# Reshaping a nanobody against an archaeal DUF1937 protein

The starting design was a 120-residue nanobody, modelled with all three of its CDR loops against a DUF1937 domain-containing protein from an archaeon. Nothing was tested at the bench: every structure and every effect on binding is a computed prediction.

Target sequence: MIEYLATPYTHENPFIMDFRAAVSDIIAADLMRQGRVIFAPITMCHPLATKYKLPQDWKFWGKFDEEFIKICGKLLVITLKGWKESTGVTAEIKLAKKYEIPIEYIDPEPYIKL

Starting nanobody: QVQLQESGGGLVQAGGSLRLSCAASGSKYLPAGMGWYRQAPGKQRELLASITLTGSTTYADSVKDRFTISRDNAKNTVYLQINSLKPEDTAVYYCNSLFLRGGDDYEDYWGQGTQVTVSS

This is the structural model for those sequences.
Amino acid sequence: MIEYLATPYTHENPFIMDFRAAVSDIIAADLMRQGRVIFAPITMCHPLATKYKLPQDWKFWGKFDEEFIKICGKLLVITLKGWKESTGVTAEIKLAKKYEIPIEYIDPEPYIKL
Amino acid sequence: QVQLQESGGGLVQAGGSLRLSCAASGSKYLPAGMGWYRQAPGKQRELLASITLTGSTTYADSVKDRFTISRDNAKNTVYLQINSLKPEDTAVYYCNSLFLRGGDDYEDYWGQGTQVTVSS
């Protein structure tokens, strides 16, 4: 069963986008180390968007992400600050409900606390 | 209560090198990003280099072949190696960090600055 890992991403400050992508990568790696099958769209989209200047918003990535949500068995939502206001996370939660996919929330604090 | 303390500045001859350090204290969290800026008298503060949590770097064109940014997350410290120094590099060098604060916001913190003076 594929688990889709959602995190807030898009922000006007590029350092915050880099940070959000890094948190997604760290959590994805930890879950993979536990033997879980993770798809982390931010891990793929962030380097493509930054290196090749692709749009970074849901309008551009939404169809891509929806196709992966359709085939996943669980949506994982990283509750990193800003997640409730995130257009992408909000859309991903809505799609998970539409396709009757269970949602699990992940606390990022253990991964970012000194 | 986040505090940034720069060190490593000083007087150096043209062509020389310095290693600047910036130690962060007082945060519960790793910084989202860290950077180095400089400001010469009468000029605007200039971004020189930045580094992300996972080590990705960006440099201003004016310094990209001479300056190197790095970070040590275990020491919560960022470094700027500044090589082949020229008199026009004379400035106060500042470290900057973005930290999560309470709520949904991020906050910039700045160090006090360290003077770099390059003599001809």

Residues are numbered sequentially along each chain, without an antibody numbering scheme. In CDR1, Lys28 and Leu30 made backbone hydrogen bonds to the target's Leu114 and Ile112, while Tyr29 lay against its Glu109, Ile112 and Lys113. The rest of the interface, including CDR2 and CDR3, gathered around a target helix carrying Phe15, Ile16, Asp18, Phe19 and Ala22.

## p.Ser56Tyr and p.Thr58Glu

The binder received p.Ser56Tyr and p.Thr58Glu in CDR2, and predicted binding improved. Neither original residue had held a steady contact. Tyr56 now reached the target's Thr50, and nearby Thr52 and Leu53 gained hydrogen bonds to its Asp18. Glu58 found no lasting partner, making the tyrosine the likelier contributor. Both changes were kept.

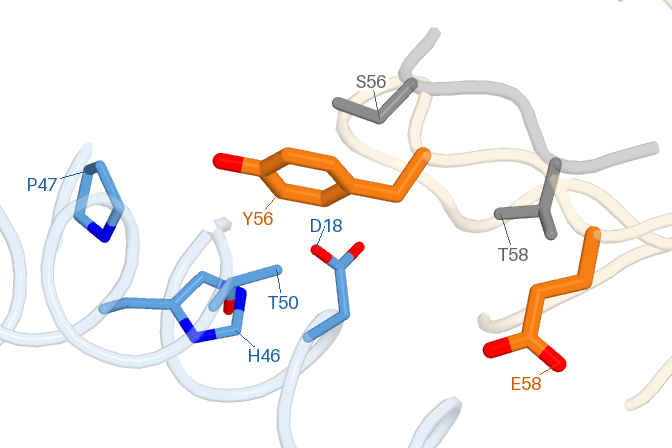
p.Ser56Tyr and p.Thr58Glu near the target's Asp18, His46, Pro47 and Thr50, with old side chains gray, new ones orange and target residues blue. Throughout, dashed lines are the polar contacts of just the one model drawn; the text goes by what most predictions agree on, which may be fewer bonds.

## p.Lys28Thr and p.Thr52Gly

Compared with the best design so far, p.Lys28Thr with p.Thr52Gly gave tighter predicted binding. Thr28 kept the backbone bond and added packing against the target's Lys113. Gly52 gave up a hydrogen bond to Asp18, but Tyr56 spread onto the target's Pro14, Phe15 and Asp18, perhaps because removing a side chain let its ring settle. Both were carried forward.

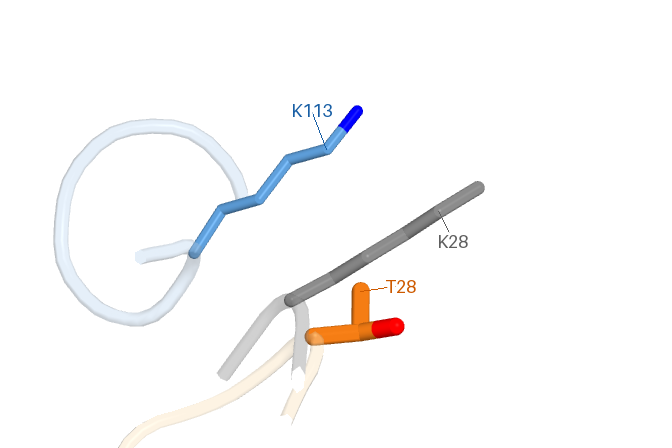
p.Lys28Thr beside the target's Lys113.

## p.Ser27Asn and p.Tyr106Phe

With p.Ser27Asn and p.Tyr106Phe, predicted affinity stayed about level. Position 27 still only grazed the target's Leu114, and Phe106 covered its Ile16 and Phe19 as tyrosine had, suggesting the hydroxyl added little in this design. Neither was adopted.

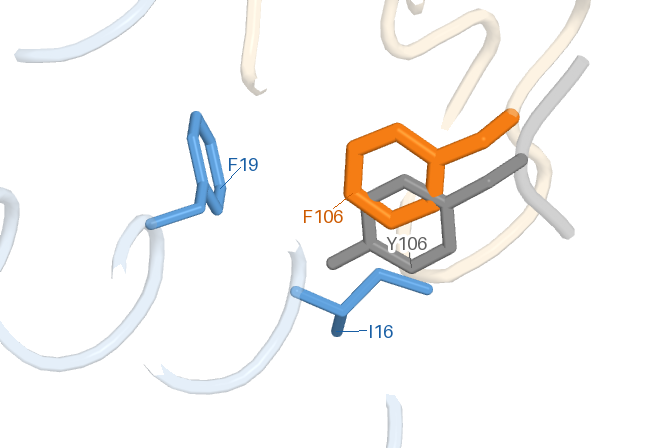
p.Tyr106Phe with the target's Ile16 and Phe19.

## p.Ser27Tyr, p.Tyr29Phe and p.Glu58Trp

Introducing p.Ser27Tyr, p.Tyr29Phe and p.Glu58Trp sharply impaired predicted binding. Tyr27 gained packing on the target's Leu114, but Phe29, lacking a hydroxyl, lost the hydrogen bond Tyr29 had been making to Glu109. Trp58 abandoned the target's Phe15, which Glu58 had by then reached, and Tyr56 left it too. Either site could have been responsible, and the variant was dropped.

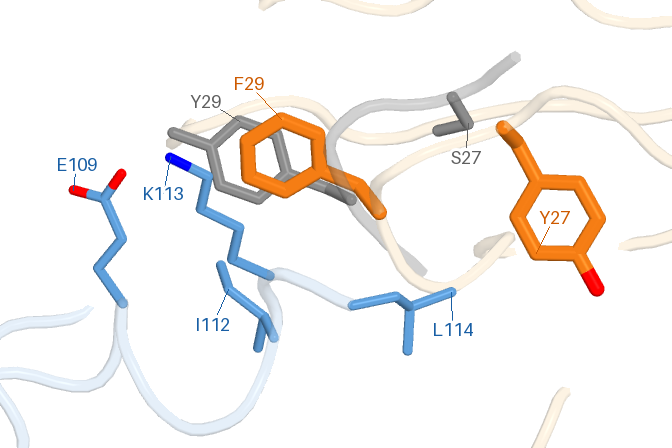
p.Tyr29Phe and p.Ser27Tyr with the target's Glu109, Ile112, Lys113 and Leu114.

## p.Thr28Phe, p.Tyr56Lys and p.Glu58Leu

Against the best design so far, p.Thr28Phe, p.Tyr56Lys and p.Glu58Leu produced far looser predicted binding. The variant could not be placed reliably on the target, so its contacts are unknown. A flexible, charged lysine was plausibly a poor substitute for the broad ring of Tyr56, though the other changes may have contributed. None was kept.

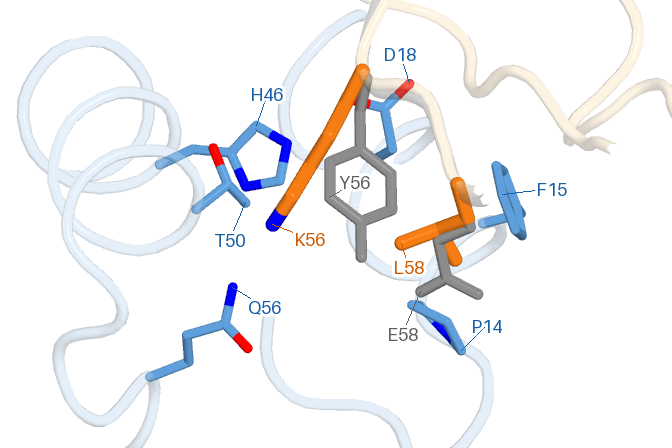
p.Tyr56Lys and p.Glu58Leu laid onto the earlier design's pose, near the target's Pro14, Phe15, Asp18 and Thr50.

## p.Ser27Thr and p.Ala32Ile

Predicted affinity went down with p.Ser27Thr and p.Ala32Ile. Ile32 reached the target's Ile16 as well as Phe19, and CDR3 picked up contacts, but Tyr29 lost the target's Glu109 and Thr28 lost Lys113. The bulkier, branched side chains may have nudged CDR1 out of place. The pair was discarded.

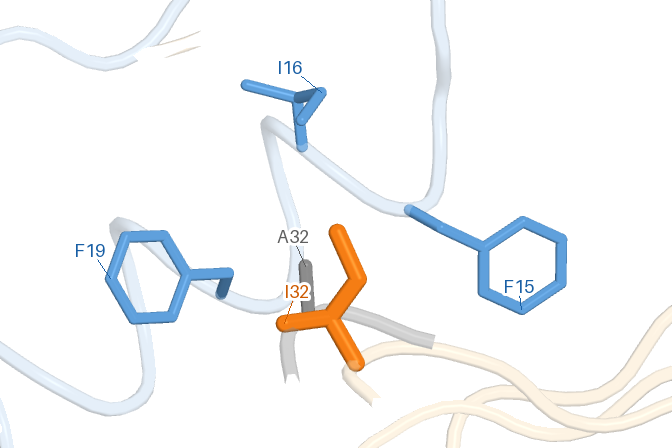
p.Ala32Ile with the target's Phe15, Ile16 and Phe19.

## p.Tyr56Asp and p.Tyr106Phe

The binder took p.Tyr56Asp and p.Tyr106Phe, and predicted binding fell steeply, with no trustworthy pose emerging. Phe106 had been tolerated earlier, which points to Asp56. It removed the ring and probably put a negative charge near the target's own Asp18. Both were left behind.

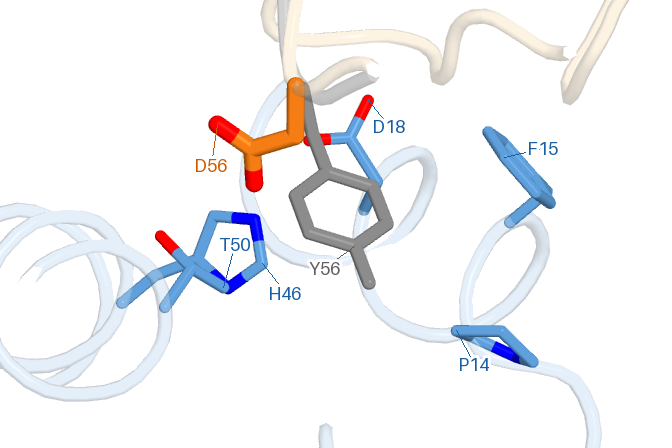
p.Tyr56Asp laid onto the earlier design's pose, near the target's Pro14, Phe15, Asp18 and Thr50.

## p.Thr28Tyr, p.Thr54Arg and p.Gly103Asn

Together, p.Thr28Tyr, p.Thr54Arg and p.Gly103Asn gave much weaker predicted binding than the best design so far. Arg54 gained a salt bridge to the target's Asp25 and a hydrogen bond to His46, but gave up threonine's side-chain bond to Asp18. Tyr28 left the target's Lys113, Tyr56 left Thr50, and Asn103 held nothing steadily. The new polar contacts apparently could not offset these losses, and the variant was rejected.

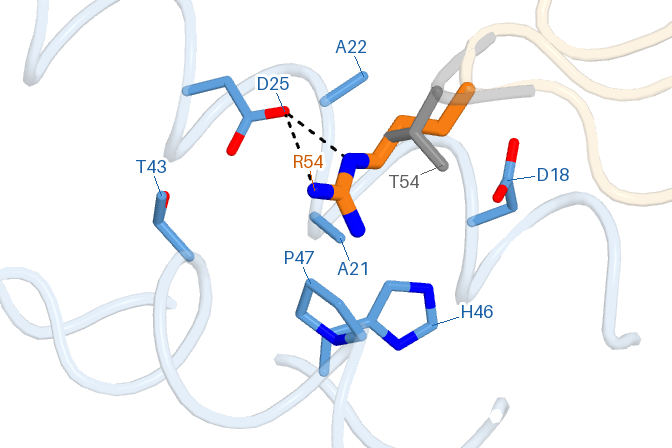
p.Thr54Arg with the target's Asp18, Ala21, Ala22, Asp25 and His46.

## p.Leu98Phe, p.Leu100Ile and p.Gly103Asp

With p.Leu98Phe, p.Leu100Ile and p.Gly103Asp in CDR3, predicted affinity went up. Position 98 moved from the target's Ile16 to Phe15, and Ile100 covered Ile16 and Phe19 where leucine had by then only brushed Ile112. Asp103 made a backbone hydrogen bond to the target's His11, and Tyr106 traded packing for a bond to Asn13. Ala32 lost the target's Phe19 and Thr28 lost Lys113, but the loop seemed to fit the greasy helix face better. All three were kept.

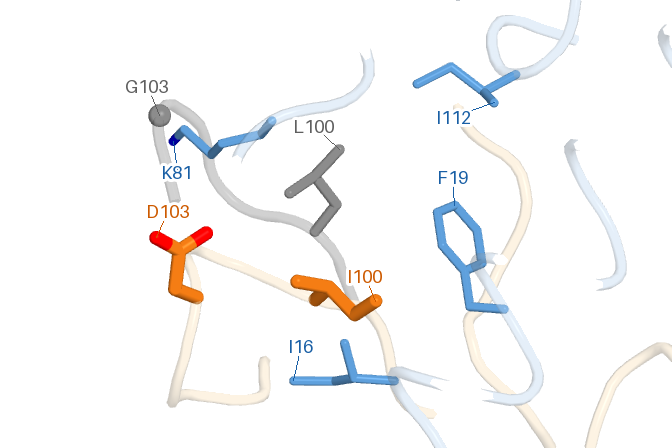
p.Leu100Ile and p.Gly103Asp with the target's Ile16, Phe19, Lys81 and Ile112.

## p.Leu53Ile and p.Tyr56Phe

Making p.Leu53Ile and p.Tyr56Phe impaired predicted binding. Ile53 preserved leucine's contacts, but Phe56 no longer reached the target's Thr50, and Thr54 slipped off Ala21. The tyrosine hydroxyl may therefore help seat CDR2. Neither change was retained.

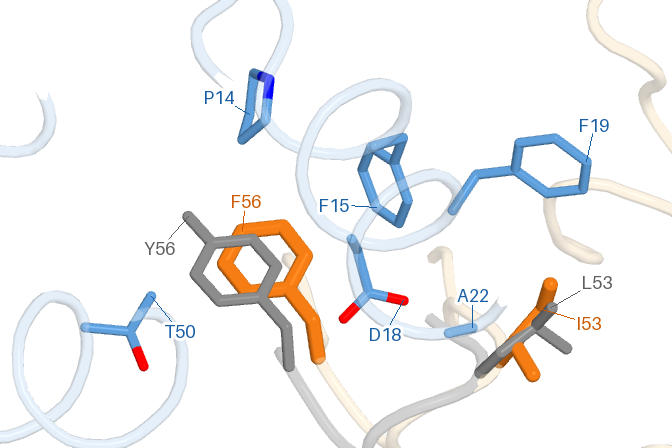
p.Tyr56Phe and p.Leu53Ile with the target's Pro14, Phe15, Asp18, Phe19, Ala22 and Thr50.

## p.Glu58Thr, p.Phe99Tyr and p.Tyr106Glu

Relative to the best design so far, p.Glu58Thr, p.Phe99Tyr and p.Tyr106Glu loosened predicted binding. Thr58 still touched the target's Phe15, and position 99 remained without a steady partner. The clearest loss was Tyr106's hydrogen bond to the target's Asn13, which the shorter glutamate did not replace. The variant was set aside.

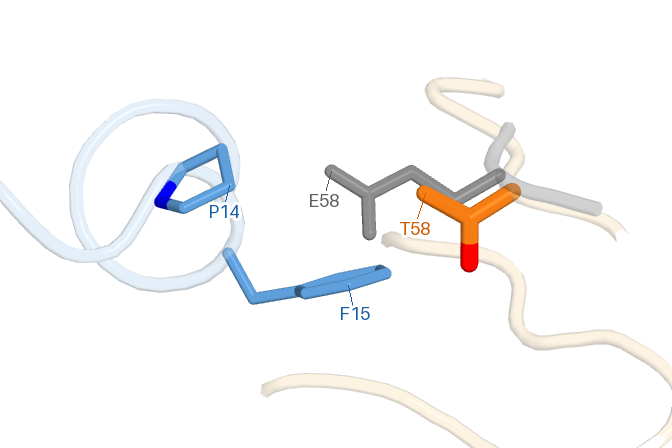
p.Glu58Thr with the target's Pro14 and Phe15.

## p.Gly33Ala and p.Phe99Thr

Predicted affinity dropped with p.Gly33Ala and p.Phe99Thr. Ala33 gained the target's Phe15 while Phe98 lost it, and CDR3's bonds to His11 and Asn13 disappeared. The added methyl may have crowded the loop, or Phe99 may have supported its shape without steadily touching the target. Neither was kept.

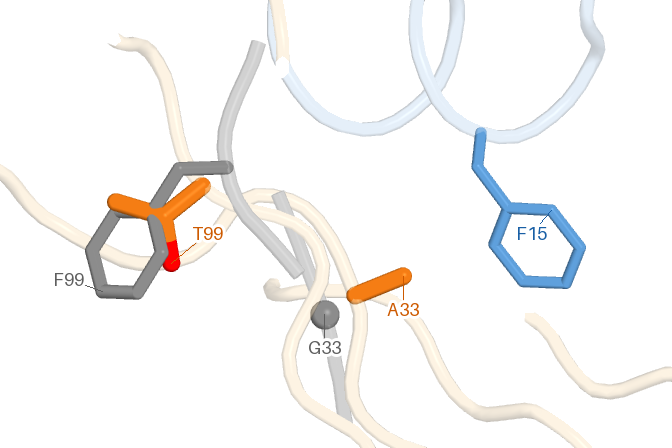
p.Gly33Ala and p.Phe99Thr with the target's Phe15.

## p.Ile51Leu, p.Leu53Ile and p.Tyr56Phe

The binder was given p.Ile51Leu, p.Leu53Ile and p.Tyr56Phe, and predicted binding suffered badly. Ile53 lost the target's Phe19, Phe56 lost Asp18 and Thr50, and Thr54 lost Ala21 and His46. The latter two changes had cost less on their own, implicating Leu51. Since that position scarcely met the target, it probably acted through the shape of CDR2. The variant was dropped.

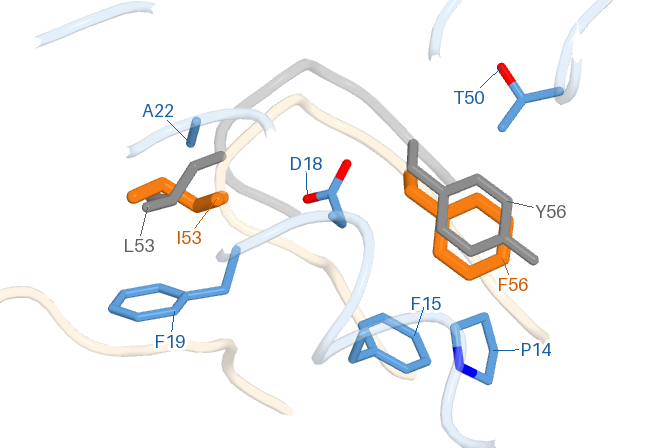
p.Tyr56Phe and p.Leu53Ile beside the target's Pro14, Phe15, Asp18, Phe19, Ala22 and Thr50.

## p.Thr28Trp, p.Leu30Val and p.Asp103Gly

Compared with the best design so far, p.Thr28Trp, p.Leu30Val and p.Asp103Gly gave weaker predicted binding. CDR1's backbone bonds survived, but Trp28 added no packing and the shorter Val30 stopped packing against the target's Ile112. Asp104 replaced position 103 as the partner of the target's His11, while Tyr106 lost Asn13, possibly because glycine loosened the loop. None was adopted.

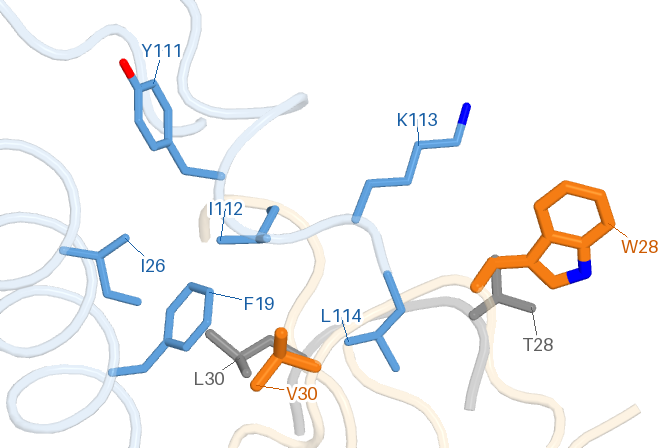
p.Leu30Val and p.Thr28Trp near the target's Phe19, Ile112, Lys113 and Leu114.

## p.Leu53Tyr, p.Gly55His and p.Gly102Tyr

With p.Leu53Tyr, p.Gly55His and p.Gly102Tyr, predicted affinity declined. Tyr53 lost leucine's contact with the target's Phe19, and the other new rings only skimmed the surface. Thr54 also left the target's Ala21 and His46, and Asp103 left His11. Replacing the glycines may have strained both loops, and the variant was discarded.

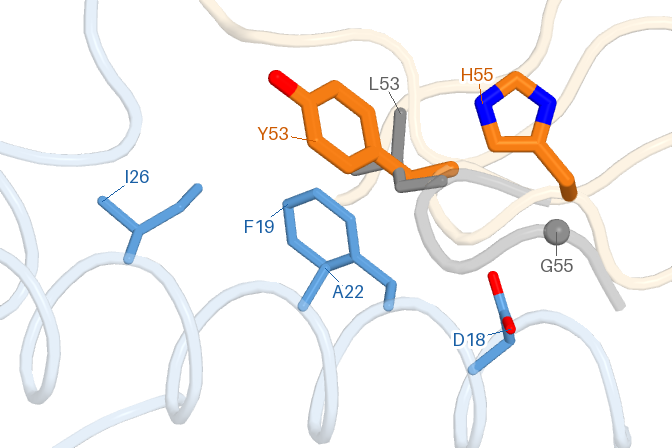
p.Leu53Tyr and p.Gly55His with the target's Asp18, Phe19, Ala22 and Ile26.

## p.Phe99Thr and p.Tyr106Glu

Combining p.Phe99Thr and p.Tyr106Glu impaired predicted binding. Glu106 again failed to replace the bond to the target's Asn13, while the contacts revealed no effect of Thr99. Each change had appeared in another weakened variant, so their shares remain unresolved. Neither was kept.

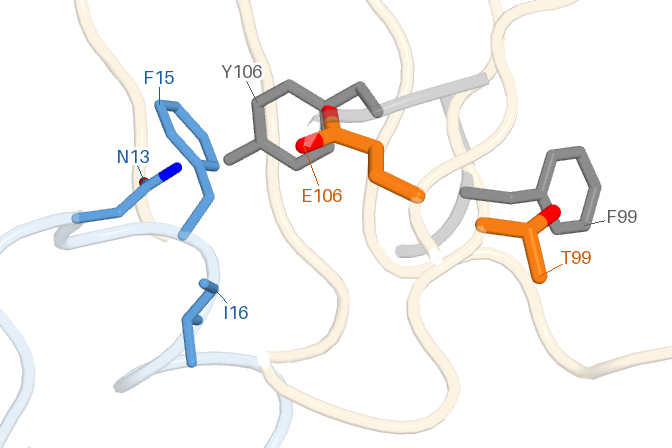
p.Tyr106Glu and p.Phe99Thr with the target's Asn13, Phe15 and Ile16.

## The best design overall

The best design carried p.Lys28Thr, p.Thr52Gly, p.Ser56Tyr, p.Thr58Glu, p.Leu98Phe, p.Leu100Ile and p.Gly103Asp. It was predicted to bind far better than the start, with a confidently modelled interface.

Final nanobody: QVQLQESGGGLVQAGGSLRLSCAASGSTYLPAGMGWYRQAPGKQRELLASIGLTGYTEYADSVKDRFTISRDNAKNTVYLQINSLKPEDTAVYYCNSFFIRGDDDYEDYWGQGTQVTVSS

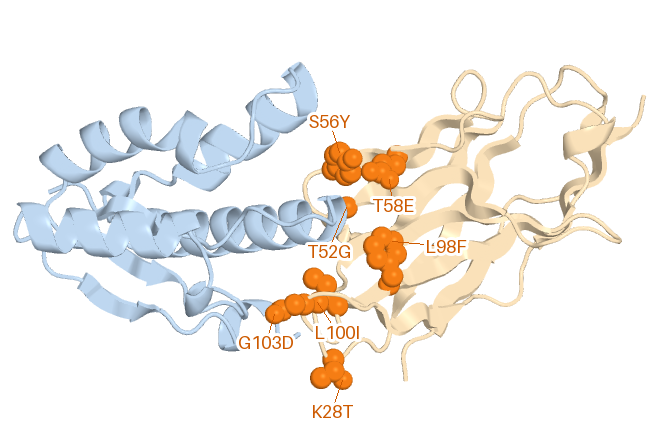
The whole final complex, with the target pale blue, the binder pale orange and side chains that differ from the start as orange spheres.

## What this target wants

Because changes came in groups, preferences at single positions are inferences. The predictions favor hydrophobic cover for the target's Phe15, Ile16 and Phe19, supplied by the binder's Leu53, Phe98 and Ile100. They favor tyrosine at binder position 56, spanning the target's Pro14 to Thr50, with glycine at 52 and isoleucine at 51.

Around that core, they favor well-placed hydrogen bonds: from the binder's Thr54 to the target's Asp18, Tyr29 to Glu109, Asp103 to His11 and Tyr106 to Asn13. Compact Thr28 and hydrophobic Leu30 suit the backbone pairing with the target's C-terminus.

The predictions argue most strongly against charge at binder position 56. They also disfavor aromatics at 28, glutamate at 106, replacing Phe99, and extra bulk at 32, 33 or 54, even when that bulk makes a new contact.